Client: What is the target, and how does the starting design sit on it?

Target, lactoylglutathione lyase: MAEPQPATGLTDEVALSCCSDPDPSTKDFLLQQTMLRIKDPKKSLDFYTRVLGMTLIQKLDFPTMNFSLYFLAYEDKNDFPKDKNEKMAWVFSRKATLELTHNWGTENDETQSYHNGNSDPRGFGHIGIAVPDVYGACKRFEELGVKFVKKPDDGKMKGLAFIQDPDGYWIEILNPNKIAATISS

Starting nanobody: QVQLVESGGGLVQAGASLRLSCAASGSGVSVSNYVNGWYRQAPGKQRELVAAISAGSNFTNYADSVKGRFTISRDRAKNMVYLQMNSLKPEDTAVYYCNFAEPVSLVAIESWGQGTQVTVSS

In silico complex, binder last:
């Protein structure tokens, strides 16, 4: 006697049936940015450039509204266009940029902080950084005093880590070559 | 959605004081989550910033023409933003607008009040 079992989540077939082929009008779309609000840009810029090796590709100030934007990406500063208008188009053509929003004055309020999405009410989870060697990267992060949510050997998911930036946002550290091999086994 | 209603405008003589109020309402609205601003527009002129308070802090900035005379403030408990206008001059005559802005990238998502008239006679 064979009894059909309801899936606790979607089957692969049902999940695929919920997807459509992309409309041709979307062929040149890209995921351009993720924005995080930050308390103190001195701490955040130090972390994302010195610890994570990103480059500050654009800073924009809006003094009438008392805020600044900082765009970070894995890019080479030698590739920046020299013309200001060309640089702006270049910046917003980069894939996977991180936009940090600083509302002026938050750094001076010891009681102010931003919610990271990983406690109630839940929402945003984390960004991910792919690295060639999770254990090597995380050893360096420990030496630099970086806060961990999960070290690479903690729990059941060996070789994957979660760290926090200065505002407490979660960052997944992963090796794509190890994850792909694990999934296919 | 934030709804803003200004009050406190009127006709006054030069040298007098007025206090403008901006009442904010809407589901889950807190004035401190926005840049709170006062703008003004005189006849035939473009709307200009008068004063602003940062989102998430008490950092303020003022137009040069009003520094030392005007003070922006807010009251979180009452969801109110104020503009105290002292030593008023005829050139302060304008419609004054309350503005809340949420900076989200190169732009801010803004809400505006209907405006309140301030007229300063010499």
């Amino acid at each position: 006697m064979a009894e059909p079992q309801p899936a606790t989540g979607l089957t692969d077939e049902v999940a695929l049936s919920c997807c459509s082929d992309p409309d041709p009008s979307t062929k040149d779309f890209l995921l351009q940015q993720t924005m995080l609000r930050i308390k103190d840009p001195k701490k955040s810029l130090d972390f994302y450039t010195r610890v994570l090796g990103m480059t500050l590709i654009q800073k924009l100030d809006f003094p009438t509204m008392n805020f600044s934007l900082y765009f970070l990406a894995y890019e080479d500063k030698n590739d920046f266009p020299k013309d200001k208008n060309e640089k702006m188009a270049w910046v917003f053509s980069r894939k996977a940029t991180l936009e940090l929003t600083h509302n002026w004055g938050t750094e001076n309020d010891e009681t102010q902080s931003y919610h990271n999405g990983n406690s109630d009410p839940r929402g945003f989870g984390h960004i991910g950084i792919a690295v060639p060697d999770v254990y090597g990267a995380c050893k360096r992060f420990e030496e630099l005093g970086v806060k961990f949510v999960k070290k690479p050997d903690d729990g059941k998911m060996k070789g994957l880590a979660f760290i926090q930036d200065p505002d407490g946002y979660w960052i997944e550290i992963l090796n794509p070559n190890k994850i792909a091999a694990t999934i296919s086994s | 959605q934030v709804q803003l209603v200004e009050s406190g405008g009127g006709l006054v003589q030069a040298g007098a004081s007025l206090r403008l109020s901006c009442a904010a309402s809407g589901s889950g609205v807190s004035v401190s989550n926005y840049v709170n601003g006062w703008y003004r527009q005189a006849p035939g002129k473009q709307r200009e910033l008068v004063a602003a308070i940062s989102a998430g802090s008490n950092f303020t900035n003022y137009a040069d023409s009003v520094k030392g005379r005007f003070t922006i403030s807010r009251d979180r408990a009452k969801n109110m933003v104020y503009l105290q206008m002292n030593s008023l001059k005829p050139e302060d005559t304008a419609v004054y607008y309350c503005n809340f802005a949420e900076p989200v990238s190169l732009v801010a998502i803004e809400s505006w009040g209907q405006g309140t008239q301030v007229t300063v006679s010499s």

Consultant: Both chains are numbered sequentially, without an antibody numbering scheme. Every structure and binding change here is a computational prediction, not an observation.

The binder's CDR2 hydrogen-bonds to the target's N66 and W104 backbone. CDR3 lies against the target's hydrophobic M65, F67 and F92, with a salt bridge from binder E102 to target R37 and a hydrogen bond from binder S105 to target E99.

Client: The first round is A101Y/P103Y/L106R/A108I. Both alanines rest on the target's M65, the proline on its F67 and the leucine on its F92. Does predicted binding go down?

Consultant: Yes, sharply, and no reliable pose emerges. Added bulk and a charge on a hydrophobic surface are plausible causes, but no single mutation can be blamed.

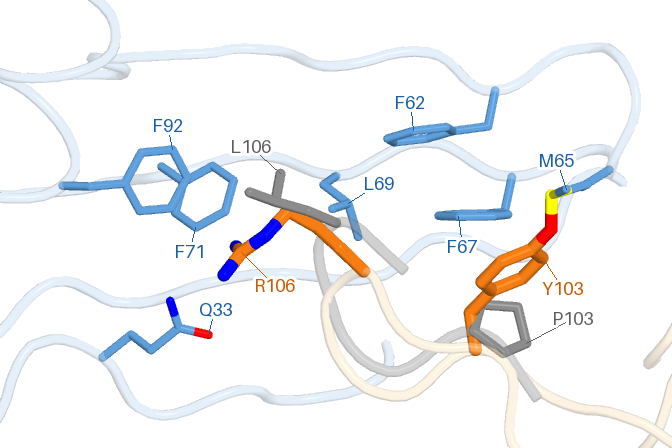
P103Y and L106R near target M65, F67 and F92, with old side chains gray, new ones orange and target residues blue. Each close-up shows one of several predicted models, with close polar atoms joined by dashes; the discussion ignores those that don't recur across predictions.

Client: Next is S57R/S105I/L106R. The serines hydrogen-bond to the target's W104 backbone and E99 respectively, and the leucine meets its F92. Is this predicted to bind less well than the parent?

Consultant: Yes, far less well, with no dependable placement. Isoleucine cannot make serine's hydrogen bond, and arginine may again be unwelcome beside F92.

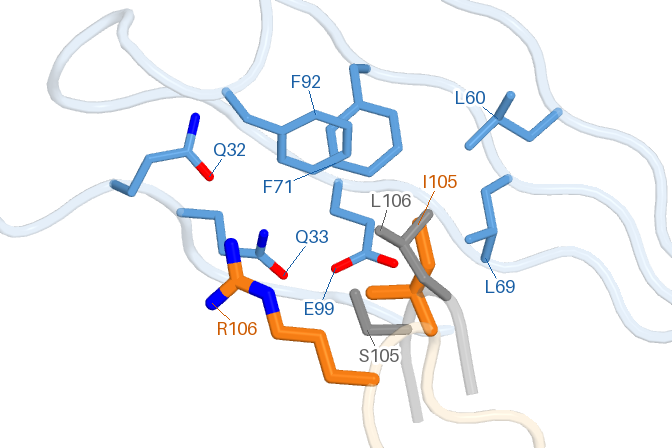
S105I and L106R near target L69, F92 and E99.

Client: Does A101I/A108S, changing both alanines on the target's M65, show enhanced predicted affinity?

Consultant: No, it is greatly diminished, and the pose is uncertain. Isoleucine may crowd the methionine, while serine offers it a less hydrophobic partner.

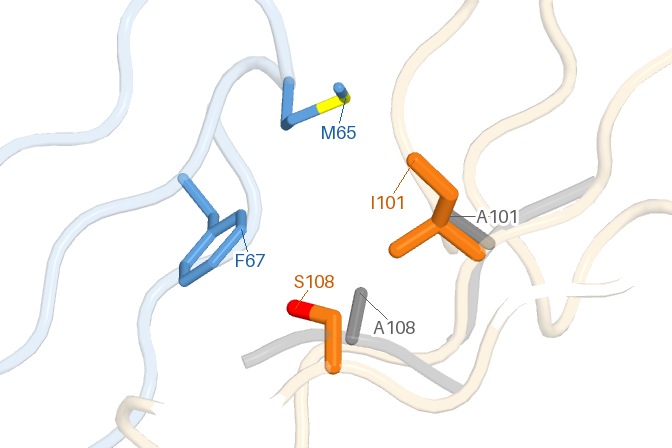
A101I and A108S near target M65 and F67.

Client: V35E/A55L/P103R/S105F replaces residues touching the target's M65, N103, F67 and E99, in that order. If I introduce it, does modelled binding fall?

Consultant: Yes, steeply, without a credible pose. Putting charges against methionine and phenylalanine probably costs hydration without providing an ionic partner.

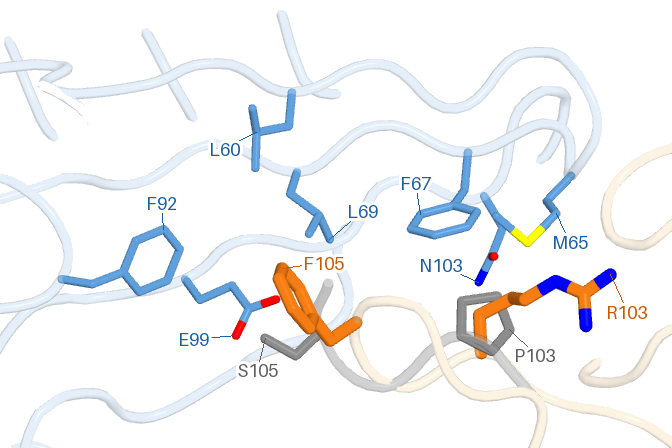
S105F and P103R near target F67, F92 and E99.

Client: In S54A/G56N/L106V, the serine hydrogen-bonds to the target's N66 and W104 backbone, the glycine grazes its T106 and Q112, and the leucine meets its F92. Is binding predicted to be weaker?

Consultant: No, stronger, and this becomes the parent. Binder A54 trades those hydrogen bonds for packing on N66, and V106 keeps F92. The new N56 hydrogen-bonds to the target's N103 and Y114 and lies against that tyrosine. Its amide may supply the gain, though it is not tested alone.

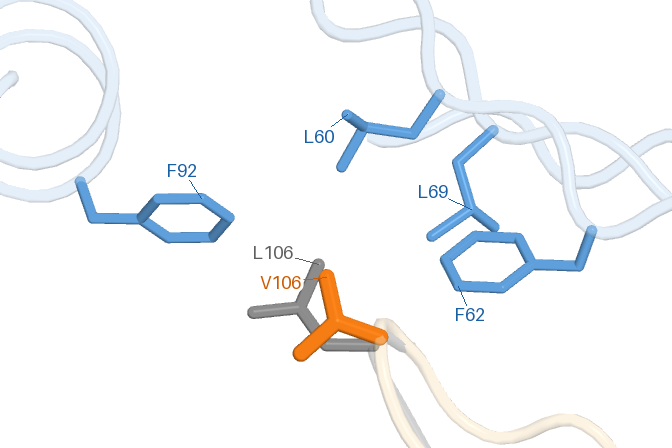
L106V near target L60, F62, L69 and F92.

Client: Does A55R/F59K/V106L enhance predicted affinity? The alanine contacts the target's N103, the phenylalanine its N66 and W104, and the valine its F92.

Consultant: No, it falls a long way, with no trustworthy pose. Leucine is accommodated in the starting design, so I suspect the long, charged side chains in CDR2.

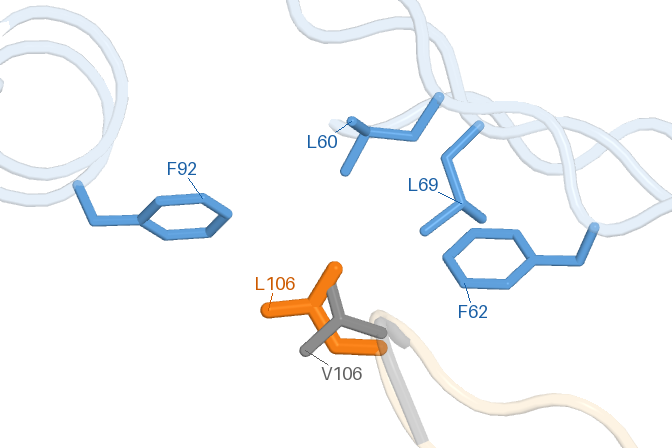
V106L near target L60, F62, L69 and F92.

Client: With I53T/A108I, the old isoleucine only brushes the target's N66 and the alanine sits on its M65. Does predicted binding drop?

Consultant: No, it rises, and both mutations carry forward. Binder T53 makes a backbone hydrogen bond to N66, and I108 reaches the target's F67, a suitable hydrophobic partner. The bond from binder S105 to target E99 disappears, so it seems dispensable. A108I is also in the first round, which suggests its companions cause that decline.

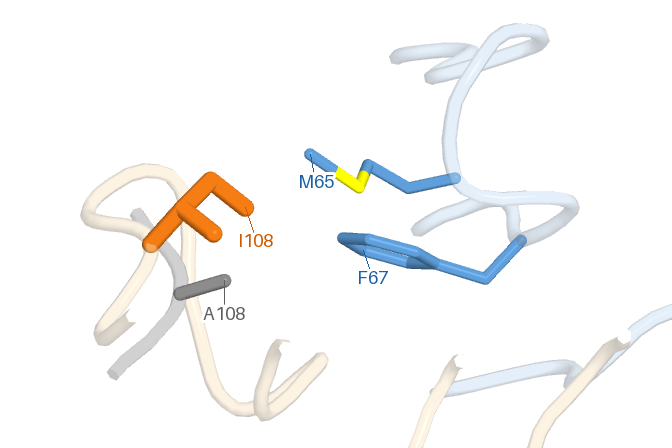
A108I near target M65 and F67.

Client: Now A52Q/A54H/S57E/V104S. The alanines skim the target's N66, the serine bonds to its W104 backbone, and the valine lightly touches its M35, R37 and E99. Is this expected to bind less well?

Consultant: Yes, much less well, and its placement is unresolved. Light contact need not mean spare room: glutamine and histidine may crowd the target's loops, and glutamate probably cannot copy serine's short bond.

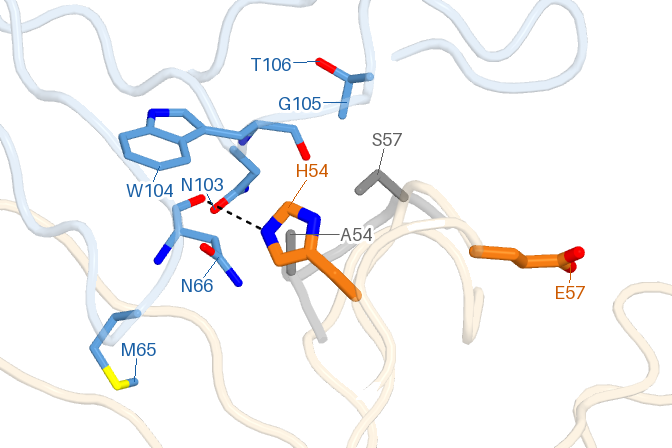
A54H and S57E near target N66, W104 and T106.

Client: T53Q/A55Y/A101L/P103G alters residues contacting the target's N66, N103, M65 and F67, respectively. Is predicted affinity enhanced?

Consultant: No, heavily reduced, with no convincing pose. Larger side chains may not fit these spots, and glycine removes proline's packing surface and rigidity.

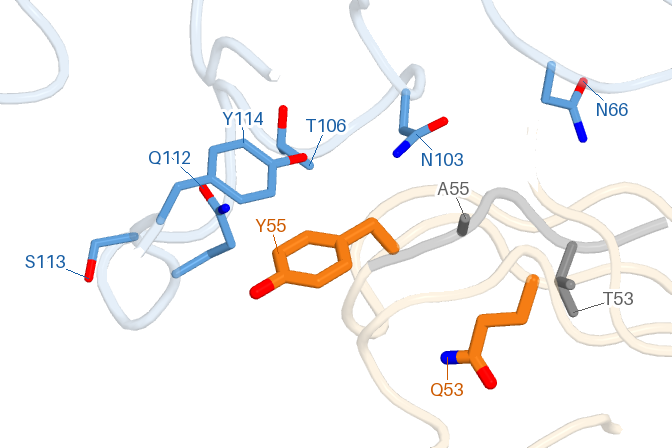
A55Y and T53Q near target N66, N103 and Y114.

Client: Suppose I introduce V35Q/N56S/P103T/S105R. The valine meets the target's M65, the asparagine its N103 and Y114, and the proline its F67, while the serine grazes its F67, L69 and E99. Does computed binding go down?

Consultant: Yes, a great deal, leaving no reliable pose. Serine may fall short of asparagine's partners, and arginine could pair with E99 only amid hydrophobic neighbours.

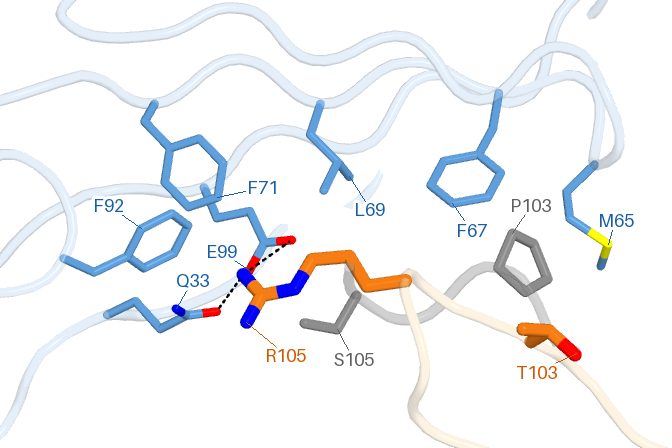
S105R and P103T near target F67, L69 and E99.

Client: In T53S/A54L/E110R, the threonine has the backbone bond to the target's N66, the alanine skims its N66 and W104, and the glutamate brushes its M65. Is the variant predicted to bind less well?

Consultant: Yes, by a wide margin, and the pose is doubtful. Serine could keep a backbone bond, so leucine's bulk or the charge reversal seems likelier to matter.

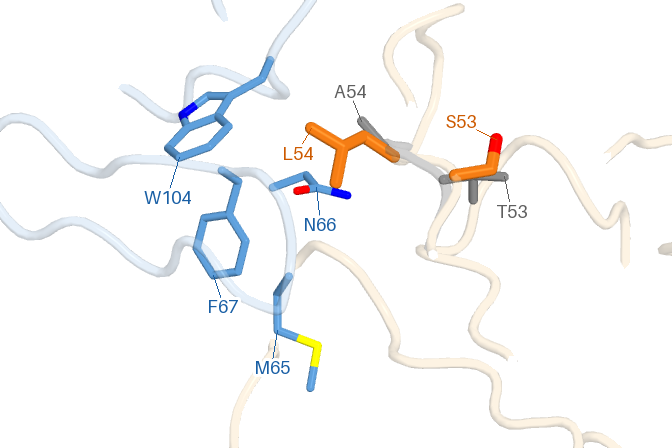
A54L and T53S near target N66 and W104, overlaid on the parent's pose.

Client: Does A52G/S57R/N58F raise predicted affinity? The alanine lies just within reach of the target's T64 and N66, the serine bonds to its W104 backbone, and the asparagine grazes its D109.

Consultant: No, it lowers it greatly, with no settled pose. S57R again accompanies a large decline, perhaps because that spot beside the target's G105 and T106 favors a small hydrogen-bonding residue.

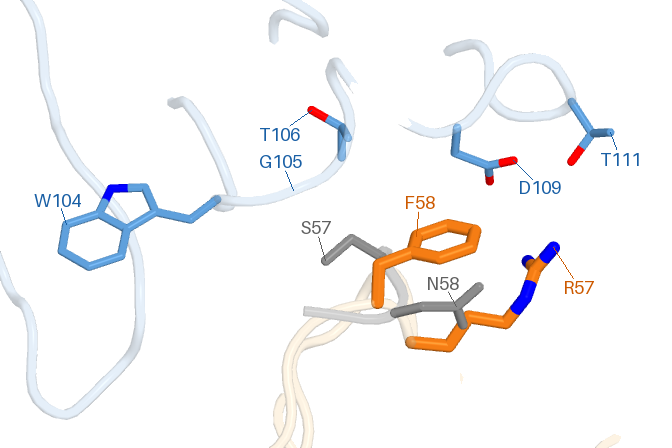
S57R and N58F near target W104, T106 and D109.

Client: For P103Q/S105T/I108S, the proline and isoleucine both rest on the target's F67, and the serine touches it lightly. Does modelled binding fall?

Consultant: Yes, though less drastically, and a pose survives. Binder Q103 keeps F67 and hydrogen-bonds to the target's N103, as does the backbone of binder A55, while T105 makes only glancing contacts. However, S108 shifts to M65, binder A101 leaves M65, and binder S57 leaves the target's T106. The added hydrogen bonds apparently do not repay the lost packing.

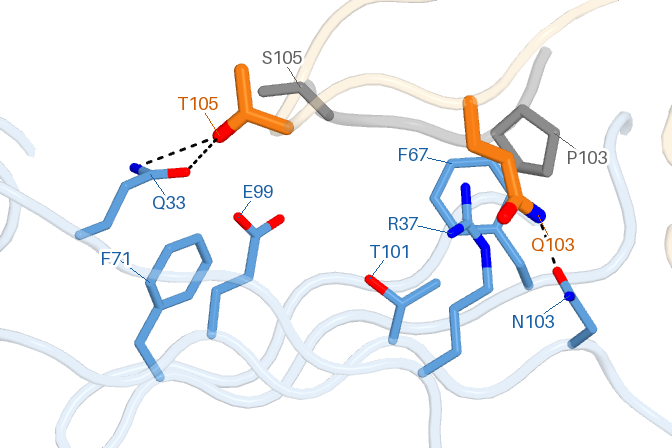
S105T and P103Q near target F67, E99 and N103.

Client: S57G/F59L/P103F changes the serine and phenylalanine that contact the target's W104, and the proline on its F67. Is predicted binding weaker?

Consultant: Yes, far weaker, without a dependable pose. CDR2 gives up a hydroxyl and a flat ring, and hydrophobicity alone may not substitute for proline's shape.

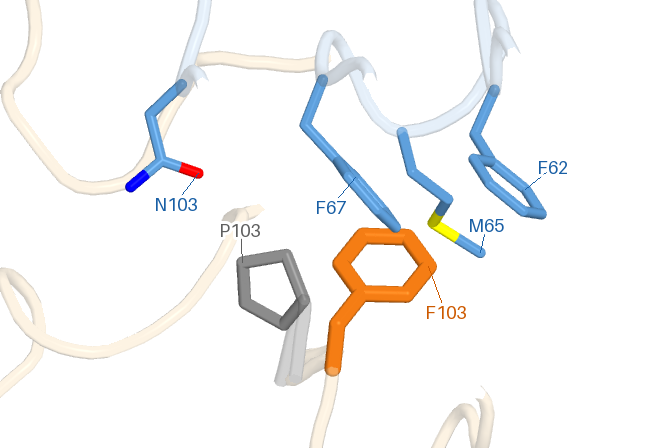
P103F near target F62, M65 and F67, overlaid on the parent's pose.

Client: In S32D/V35A/F59H/I108P, the serine has no lasting target contact, the valine meets the target's M65, the phenylalanine its N66 and W104, and the isoleucine its F67. Is predicted affinity enhanced?

Consultant: Yes, and this is the new parent. Binder P108 nestles against the target's F62, M65 and F67, while V106 moves off F62 onto L60, F71 and F92. Proline may shape CDR3 to fit this hydrophobic patch, although the mutations are not separated. Binder A35 and H59 keep their predecessors' partners, and D32 has no steady contact to explain a contribution.

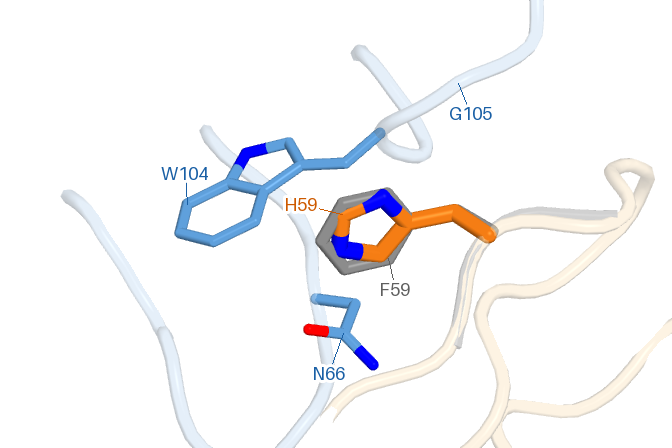
F59H near target N66, W104 and G105.

Client: What about A52K/N56W/V104R? The alanine skims the target's T64 and N66, the asparagine bonds to its N103 and Y114, and the valine rests on its M35. Does predicted binding go down?

Consultant: Yes, severely, and no credible pose remains. Tryptophan cannot reproduce the amide's bonding pattern, and arginine may be repelled by the target's nearby R37.

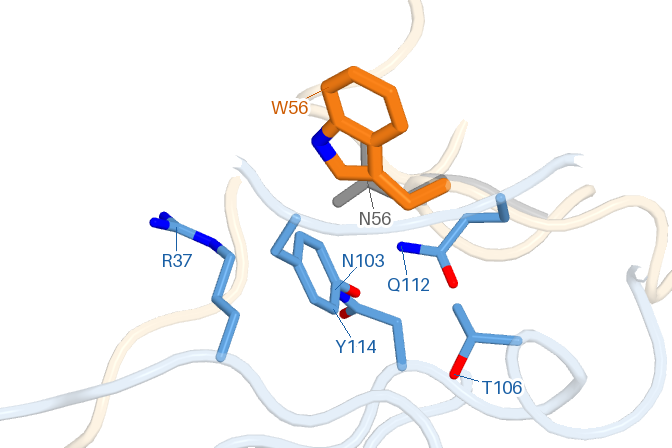
N56W near target N103, Q112 and Y114.

Client: With S105Y/P108L, the serine grazes the target's F62, F67, L69 and E99, and the proline fits against its F62, M65 and F67. Is this expected to bind less well?

Consultant: Yes, far less well. Binder Y105 takes F92, while V106 loses L60, F71 and F92 and returns to F62. Binder L108 keeps only M65. The tyrosine may displace the valine, and losing proline may loosen the loop.

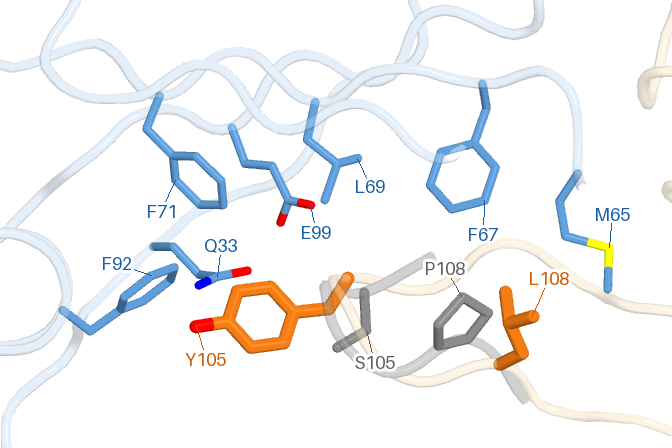
S105Y and P108L near target M65, F67 and F92.

Client: Which design comes out best overall?

Consultant: The one carrying S32D/V35A/I53T/S54A/G56N/F59H/L106V/A108P. It is predicted to bind far better than the start, with a confidently modelled interface.

Final design: QVQLVESGGGLVQAGASLRLSCAASGSGVSVDNYANGWYRQAPGKQRELVAATAANSNHTNYADSVKGRFTISRDRAKNMVYLQMNSLKPEDTAVYYCNFAEPVSVVPIESWGQGTQVTVSS

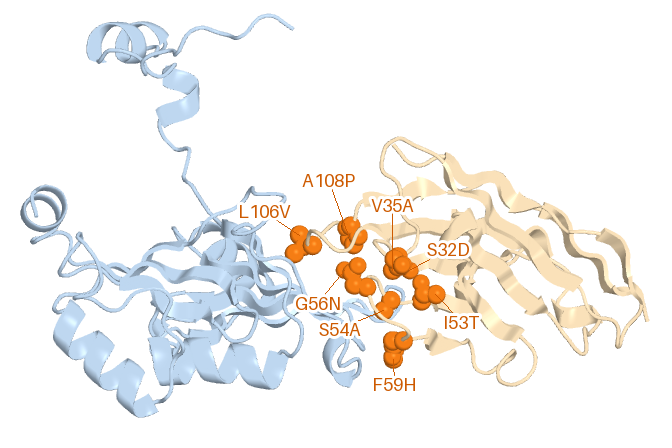
The final complex, with the target pale blue, the binder pale orange and side chains that differ from the start as orange spheres.

Client: So what does this target want from a binder?

Consultant: The predictions favor compact hydrophobic residues on its hydrophobic patch: binder A35 and A101 on the target's M65, P103 on F67, V104 on M35, V106 on L60, F71 and F92, and P108 on F62, M65 and F67.

Along the polar edge they favor short hydrogen-bonding residues: binder N56 for the target's N103 and Y114, S57 for its W104 backbone, and N61 and the T53 backbone for its N66. Binder positions 54 and 55 are best kept small, with a flat ring at 59.

They disfavor charges on the hydrophobic patch, bulk at binder positions 52, 54, 55, 101 and 105, and trading packing for extra hydrogen bonds. Since the mutations come in groups, each single-position preference remains an inference.